Interviewer: The site is a mostly helical patch on ArsD, the arsenical resistance operon repressor from Longimonas, where methionine, leucine and aromatic side chains lie among acidic ones. A binder has to cover the greasy parts without stranding polar groups away from water.

The target sequence is: MPLPTFSASLNRTKATMPKEATMPTIDVFDPPMCCSTGVCGPEADETLVAFSGALRKLRRHGAEVTRYNPSTTPEAFMDTAVVYDALMDDGHDVLPLILVDGEIVHTGDYPSRDELNQLVGLEPA

The starting binder, a nanobody, is: EVQLLESGGGLVQAGDSLRLSCAASGRIRSIYRIGWFRQAPGKEREFVAAIIWVFGSTYYADSVKGRFTISRDNAKNTVYLQMNSLKPEDTAIYYCAASTKITDETEMTEEEVDYWGQGTQVTVSS

Predicted structure:
Amino acid sequence: MPLPTFSASLNRTKATMPKEATMPTIDVFDPPMCCSTGVCGPEADETLVAFSGALRKLRRHGAEVTRYNPSTTPEAFMDTAVVYDALMDDGHDVLPLILVDGEIVHTGDYPSRDELNQLVGLEPA
Amino acid sequence: EVQLLESGGGLVQAGDSLRLSCAASGRIRSIYRIGWFRQAPGKEREFVAAIIWVFGSTYYADSVKGRFTISRDNAKNTVYLQMNSLKPEDTAIYYCAASTKITDETEMTEEEVDYWGQGTQVTVSS
């Protein structure tokens, strides 16, 4: 019974890891338009640019990266139970919200490149 | 099925403030927009304000902008309409309304409303 798309069946670990099997699925739920564009402050612009670059690098290395925006993909926020619950329990300040393999790993701001790499299990100590 | 229960209506004088509440229960996960309509005597029901349940974005009819504020209490599944600087023309039955339809429209139309409350009377005397 597959969870997020790895593998070749996942009730066991790494015995047979096919293509890109170690790379995670990353889902990013961006905040509403004002905050998601970065125009709310200059620091947000620099952080967002760095974050987007970190995601591009992860995608180049095989991670499955998807971003969702309230303006264009509102259904994802309604239909992804852990995201919906976080929004209803804690408010829209939990955005941006990042899932790795379906689990929430980060909320409320955009992590640095180093933080993102650690969150997805790729960053060397 | 969603149930909406309004409260907070009453008689006030022009210039006063009043806060309406709408408690939602049932299948509230289906609600996309929730807000308020009002119907003055002899007039058609009109949109007042709405909030997108999950995102918190708010929308107002031009006649109430700057005077009314819609908000949501996450813990109580309750929407509030804070009505300031009330005028006699604000006199109406105020209805809580919820829509399950995901659209990019700014106002909620009556046709989009899936669930209505019973209404609460607001009367603003001169």
């Amino acid at each position: 019974m597959p969870l997020p798309t790895f593998s070749a069946s996942l009730n066991r670990t790494k015995a047979t890891m096919p293509k890109e099997a170690t790379m995670p699925t990353i889902d990013v739920f961006d905040p509403p338009m004002c905050c998601s564009t970065g125009v709310c402050g200059p620091e947000a612009d620099e952080t967002l640019v760095a974050f987007s670059g970190a995601l591009r690098k992860l995608r180049r290395h095989g991670a499955e990266v998807t971003r969702y925006n309230p303006s264009t993909t509102p259904e994802a926020f309604m239909d992804t139970a852990v995201v919906y619950d976080a929004l209803m329990d804690d408010g829209h300040d939990v955005l941006p919200l990042i899932l790795v393999d379906g689990e929430i790993v980060h909320t409320g701001d955009y992590p640095s490149r180093d933080e993102l790499n650690q969150l997805v299990g790729l960053e060397p100590a | 099925e969603v149930q909406l229960l309004e409260s907070g209506g009453g008689l006030v004088q022009a210039g006063d403030s009043l806060r309406l509440s709408c408690a939602a229960s049932g299948r509230i996960r289906s609600i996309y927009r929730i807000g308020w309509f009002r119907q003055a005597p002899g007039k058609e029901r009109e949109f007042v304000a709405a909030i997108i349940w999950v995102f918190g974005s708010t929308y107002y009819a031009d006649s109430v902008k700057g005077r009314f504020t819609i908000s949501r209490d996450n813990a109580k599944n309750t929407v509030y309409l804070q009505m300031n600087s009330l005028k006699p023309e604000d006199t109406a039955i105020y209805y809580c309304a919820a829509s399950t339809k995901i659209t990019d429209e700014t106002e909620m139309t009556e046709e989009e409303v899936d669930y209505w409350g019973q209404g609460t009377q607001v009367t603003v005397s001169s």

Numbering runs sequentially along each chain, without an antibody scheme. How do the two meet?

Designer: Every structure and outcome here is computed rather than measured, with effects inferred by comparing predicted interfaces. In the binder's CDR2, W53 rests on target M88, V54 sits among M78, Y84, L87 and M88, and F55 lies against P70 and F77, with a backbone hydrogen bond to H92. R29 in CDR1 leans on target Y84 and forms a salt bridge with D85. I102 in CDR3 covers target P74 and E75, and framework N74 touches target M88.

Interviewer: How does Y32F, in CDR1, compare with the starting design?

Designer: It probably underperforms. Binder Y32 only grazes target P74 and M78, yet without its hydroxyl the complex cannot be placed reliably. Such light contacts do not explain the loss.

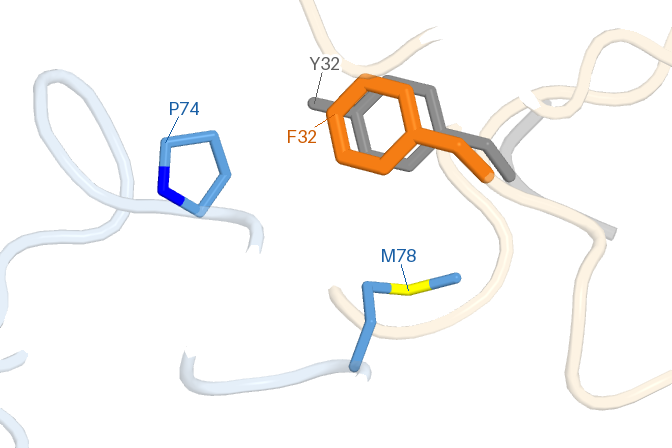
Y32F beside target P74 and M78, with the old side chain in gray, the new one in orange and target residues in blue. Dashes in these pictures mark polar contacts in a single prediction; the description keeps to bonds found in a majority of the models.

Interviewer: Does T106E, in CDR3, damage the interface?

Designer: No, binding likely holds about level. Neither threonine nor glutamate makes lasting contact with the target, so the added charge presumably stays in water. The starting design remains the best so far.

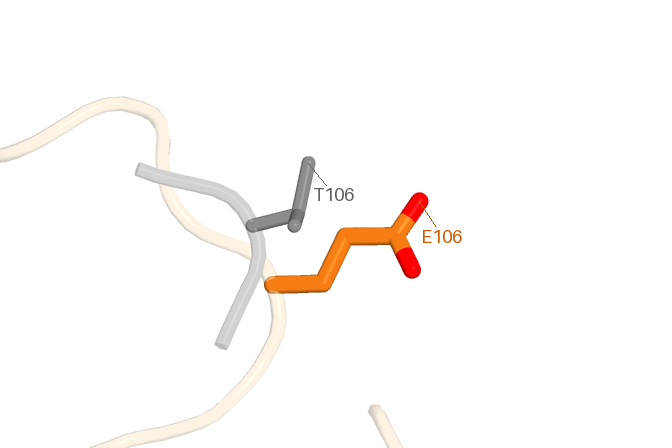
T106E, with no target residue close enough to be drawn.

Interviewer: Is V54A better, worse or a tie?

Designer: Far worse, by prediction. The binder's valine nestles among target M78, Y84, L87 and M88, and with alanine no dependable pose emerges. Removing two methyl groups probably leaves that hydrophobic hollow underfilled.

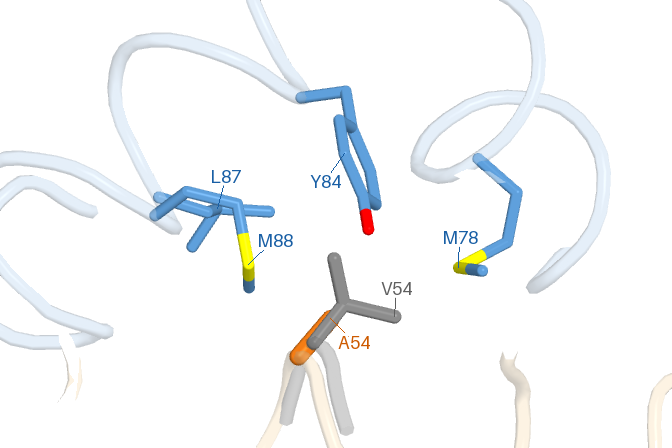
V54A among target M78, Y84, L87 and M88.

Interviewer: Does Y32F/V54F/G56H outperform the best design so far?

Designer: No, it is predicted to do far worse, with no trustworthy pose. Phenylalanine may be too bulky for the valine's hollow, and histidine adds a ring where binder G56 just brushed target H92. But Y32F is unfavorable alone, so the blame cannot be divided.

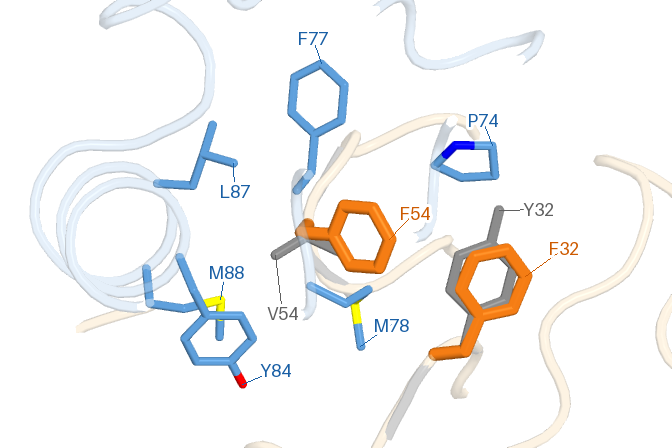
V54F and Y32F laid onto the earlier design's pose, with target P74, F77, M78, Y84, L87 and M88.

Interviewer: Does D104Y/T109R/E111S, all in CDR3, weaken the interaction?

Designer: No, the modelled interaction tightens, and this becomes the best design so far. None of the old residues has a steady hold on the target. Now binder Y104 lies against target S71, and I102 also reaches M78, while R109 and S111 stay clear. The new contacts may help, as may shedding negative charge near an acidic surface, but no single mutation can take the credit.

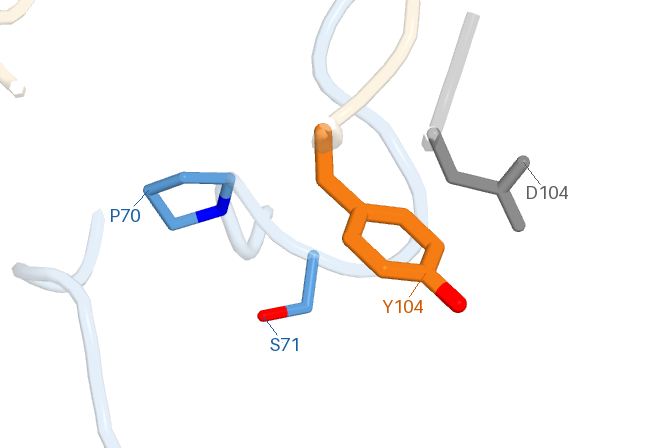
D104Y beside target P70 and S71.

Interviewer: Does I31V/W53F/V54L hurt or help that new design?

Designer: It is predicted to hurt. Binder position 31 still skims target M78, and position 53 still meets M88. Leucine at 54 keeps the valine's partners and adds F77, so touching more of the target need not mean fitting it better. Which mutation is responsible is unclear.

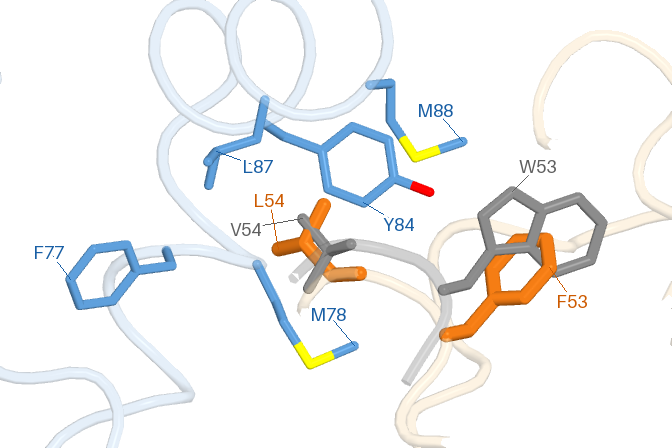
V54L and W53F with target F77, M78, Y84, L87 and M88.

Interviewer: How does R29H/Y32N/F55L compare with the best design so far?

Designer: It probably underperforms by a wide margin, and its placement is uncertain. Binder R29 pairs with target D85 and leans on Y84, Y32 now rests on M78, and F55 covers P70 and F77. Each replacement is shorter or smaller, so several supports may go at once.

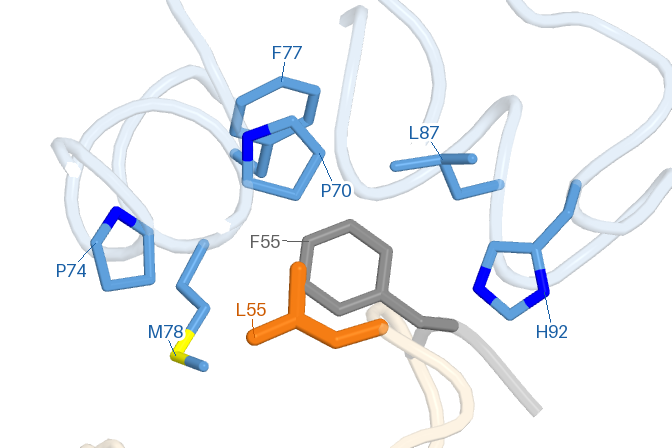
F55L with target P70, P74, F77, M78, L87 and H92.

Interviewer: Does F55Y/I102V/Y104F damage the interface?

Designer: Yes, binding likely suffers badly, and no convincing pose remains. The binder gains a hydroxyl near target P70 and F77, loses a methyl group from the residue covering P74, E75 and M78, and loses a hydroxyl from the ring at S71. Each change looks mild, and this variant cannot separate them.

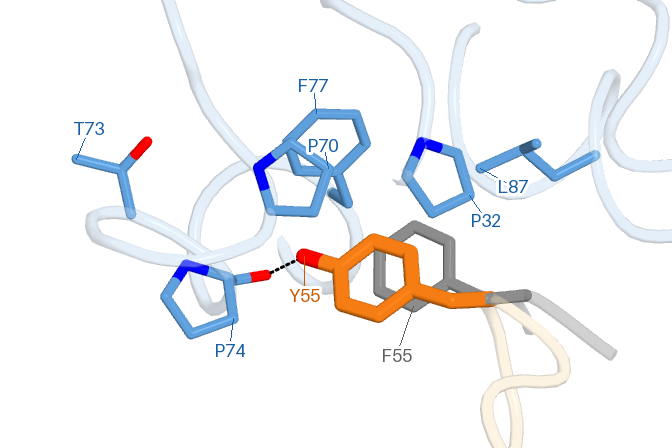
F55Y with target P32, P70, T73, P74, F77 and L87.

Interviewer: Would you call R29L better, worse or a tie?

Designer: The prediction is far worse, with the binder no longer settling into a clear position. Leucine could offer a greasy surface to target Y84, but cannot replace the salt bridge to D85. That suggests arginine's reach and charged tip matter here.

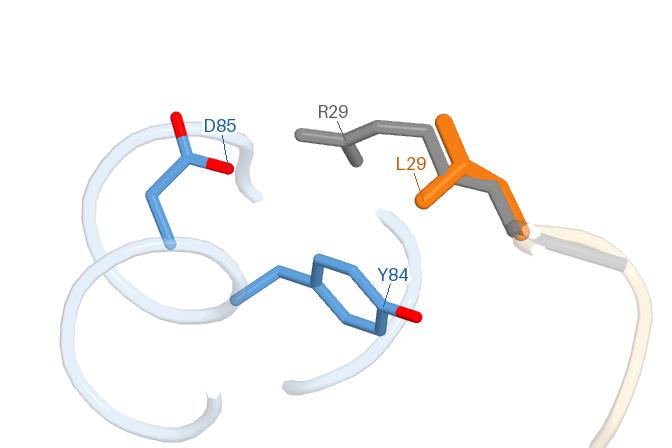
R29L beside target Y84 and D85.

Interviewer: Does Y104H outperform the best design so far?

Designer: Yes, it is predicted to, and it is carried forward. Tyrosine simply lies against target S71. Histidine keeps that contact, adds T72 and hydrogen-bonds to the S71 backbone. A compact ring with polar nitrogens seems well suited to this loop's exposed backbone.

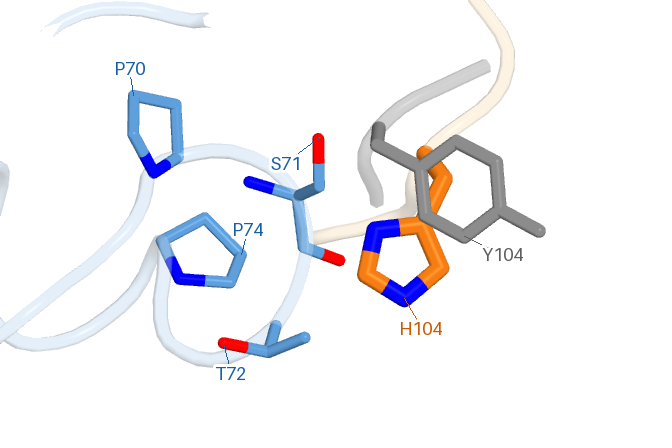
Y104H with target P70, S71, T72 and P74.

Interviewer: Does W53F/I102R/H104Y weaken the interaction?

Designer: Yes, the computed interaction is much weaker. Binder F53 still meets target M88. R102 gains a salt bridge to D79 and keeps M78, but gives up P74 and E75. Returning to tyrosine at 104 forfeits the S71 hydrogen bond and the T72 contact. Binder N74 also loses a hydrogen bond it has been making to the M88 backbone. The new charge pair does not rescue this combination.

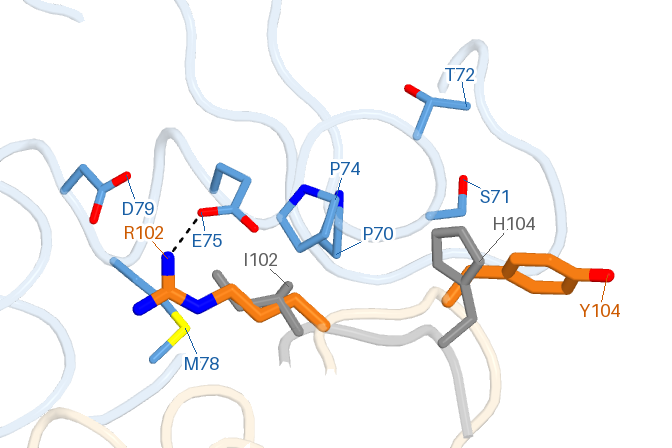
H104Y and I102R with target P70, S71, T72, P74, E75, M78 and D79.

Interviewer: Does F55Y alone hurt or help?

Designer: It is expected to hurt greatly. The binder's ring still covers target P70 and F77, and tyrosine even adds a hydrogen bond to the P70 backbone. However, the bond from binder N74 to the M88 backbone disappears. Accommodating the hydroxyl may shift the binder at a cost elsewhere, which could also contribute to the result for F55Y/I102V/Y104F.

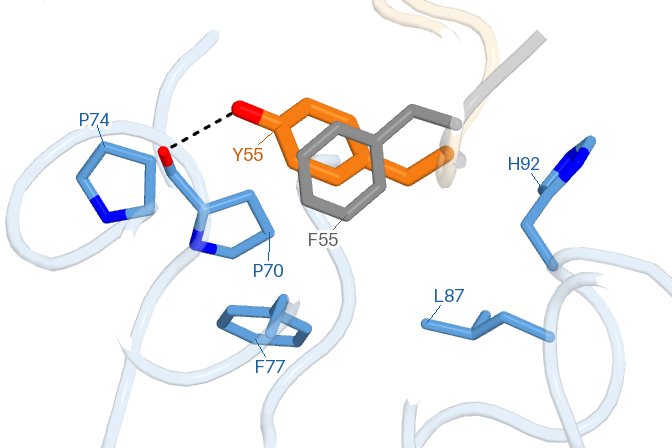
F55Y with target P70, P74, F77, L87 and H92.

Interviewer: How does W53L measure up?

Designer: It probably outperforms the best design so far, and takes its place. Leucine meets target M88 just as tryptophan does, and binder F55 now also reaches target P74. A smaller side chain at 53 may let CDR2 settle more snugly.

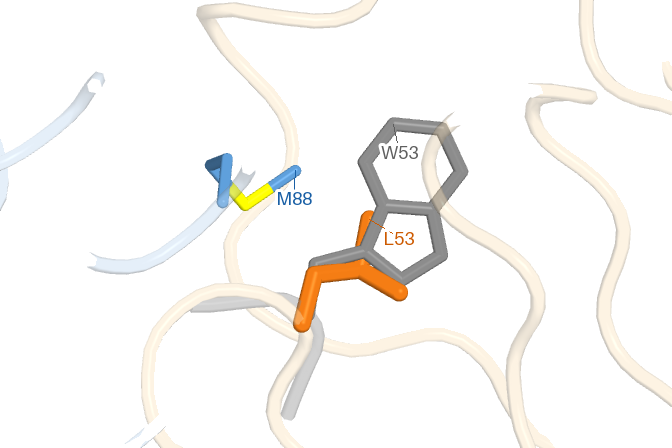
W53L beside target M88.

Interviewer: Does L53F then damage the interface?

Designer: Yes, binding likely suffers, so leucine stays. Both side chains touch target M88, so the contacts alone do not explain it. With tryptophan also trailing leucine, I infer that a branched aliphatic shape fits here better than a flat ring.

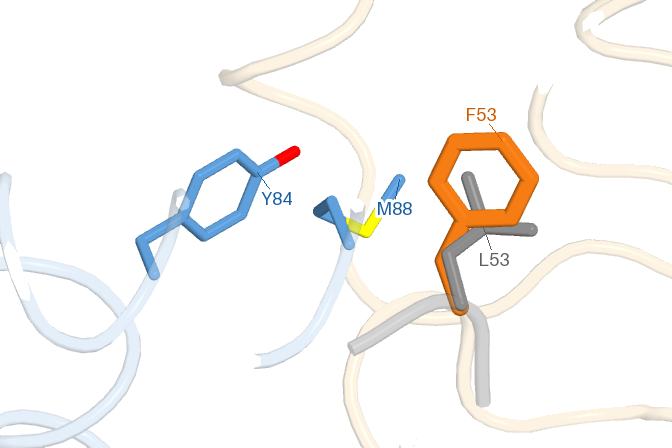
L53F with target Y84 and M88.

Interviewer: Is V54H better, worse or a tie?

Designer: Far worse in the prediction, which yields no reliable pose. Binder V54 is by now held by target M78, Y84 and L87, and histidine would push a larger, polar ring into that greasy space. Together with the alanine result, this suggests a hollow that is particular about size and chemistry.

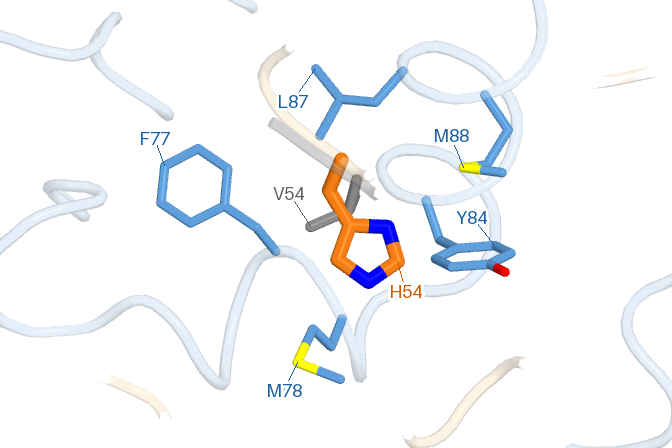
V54H among target F77, M78, Y84, L87 and M88.

Interviewer: Which design is best overall?

Designer: The one carrying W53L/D104H/T109R/E111S relative to the start. It is predicted to bind far better, with a confidently modelled interface.

Its sequence is: EVQLLESGGGLVQAGDSLRLSCAASGRIRSIYRIGWFRQAPGKEREFVAAIILVFGSTYYADSVKGRFTISRDNAKNTVYLQMNSLKPEDTAIYYCAASTKITHETEMRESEVDYWGQGTQVTVSS

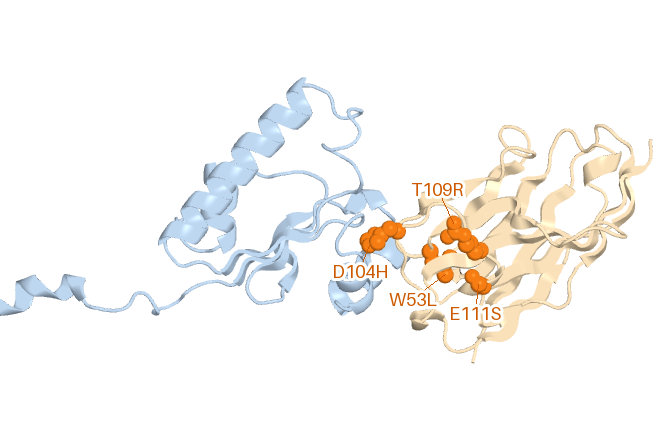
The whole final complex, with the target in pale blue, the binder in pale orange and side chains that differ from the start as orange spheres.

Interviewer: What does this target want from a binder?

Designer: The predictions favor a closely fitted hydrophobic center. That means valine at binder position 54 against target M78, Y84 and L87, leucine at 53 against M88, and phenylalanine at 55 across P70, P74 and F77. Y32 and I102 add cover on target M78, with I102 also spanning P74 and E75, though its role is never isolated.

Around that center, they favor polar side chains that reach the target's backbone: H104 to S71, N74 to M88, and R29 to M78. In the final model R29 still leans on Y84 but no longer shows the D85 salt bridge, so its value may lie in reach and hydrogen bonding as much as in charge.

They disfavor alanine or histidine at binder position 54, aromatic rings at 53, leucine at 29, adding a hydroxyl at 55 and removing the one at 32. An extra hydrogen bond or salt bridge is not expected to pay if it costs the existing fit.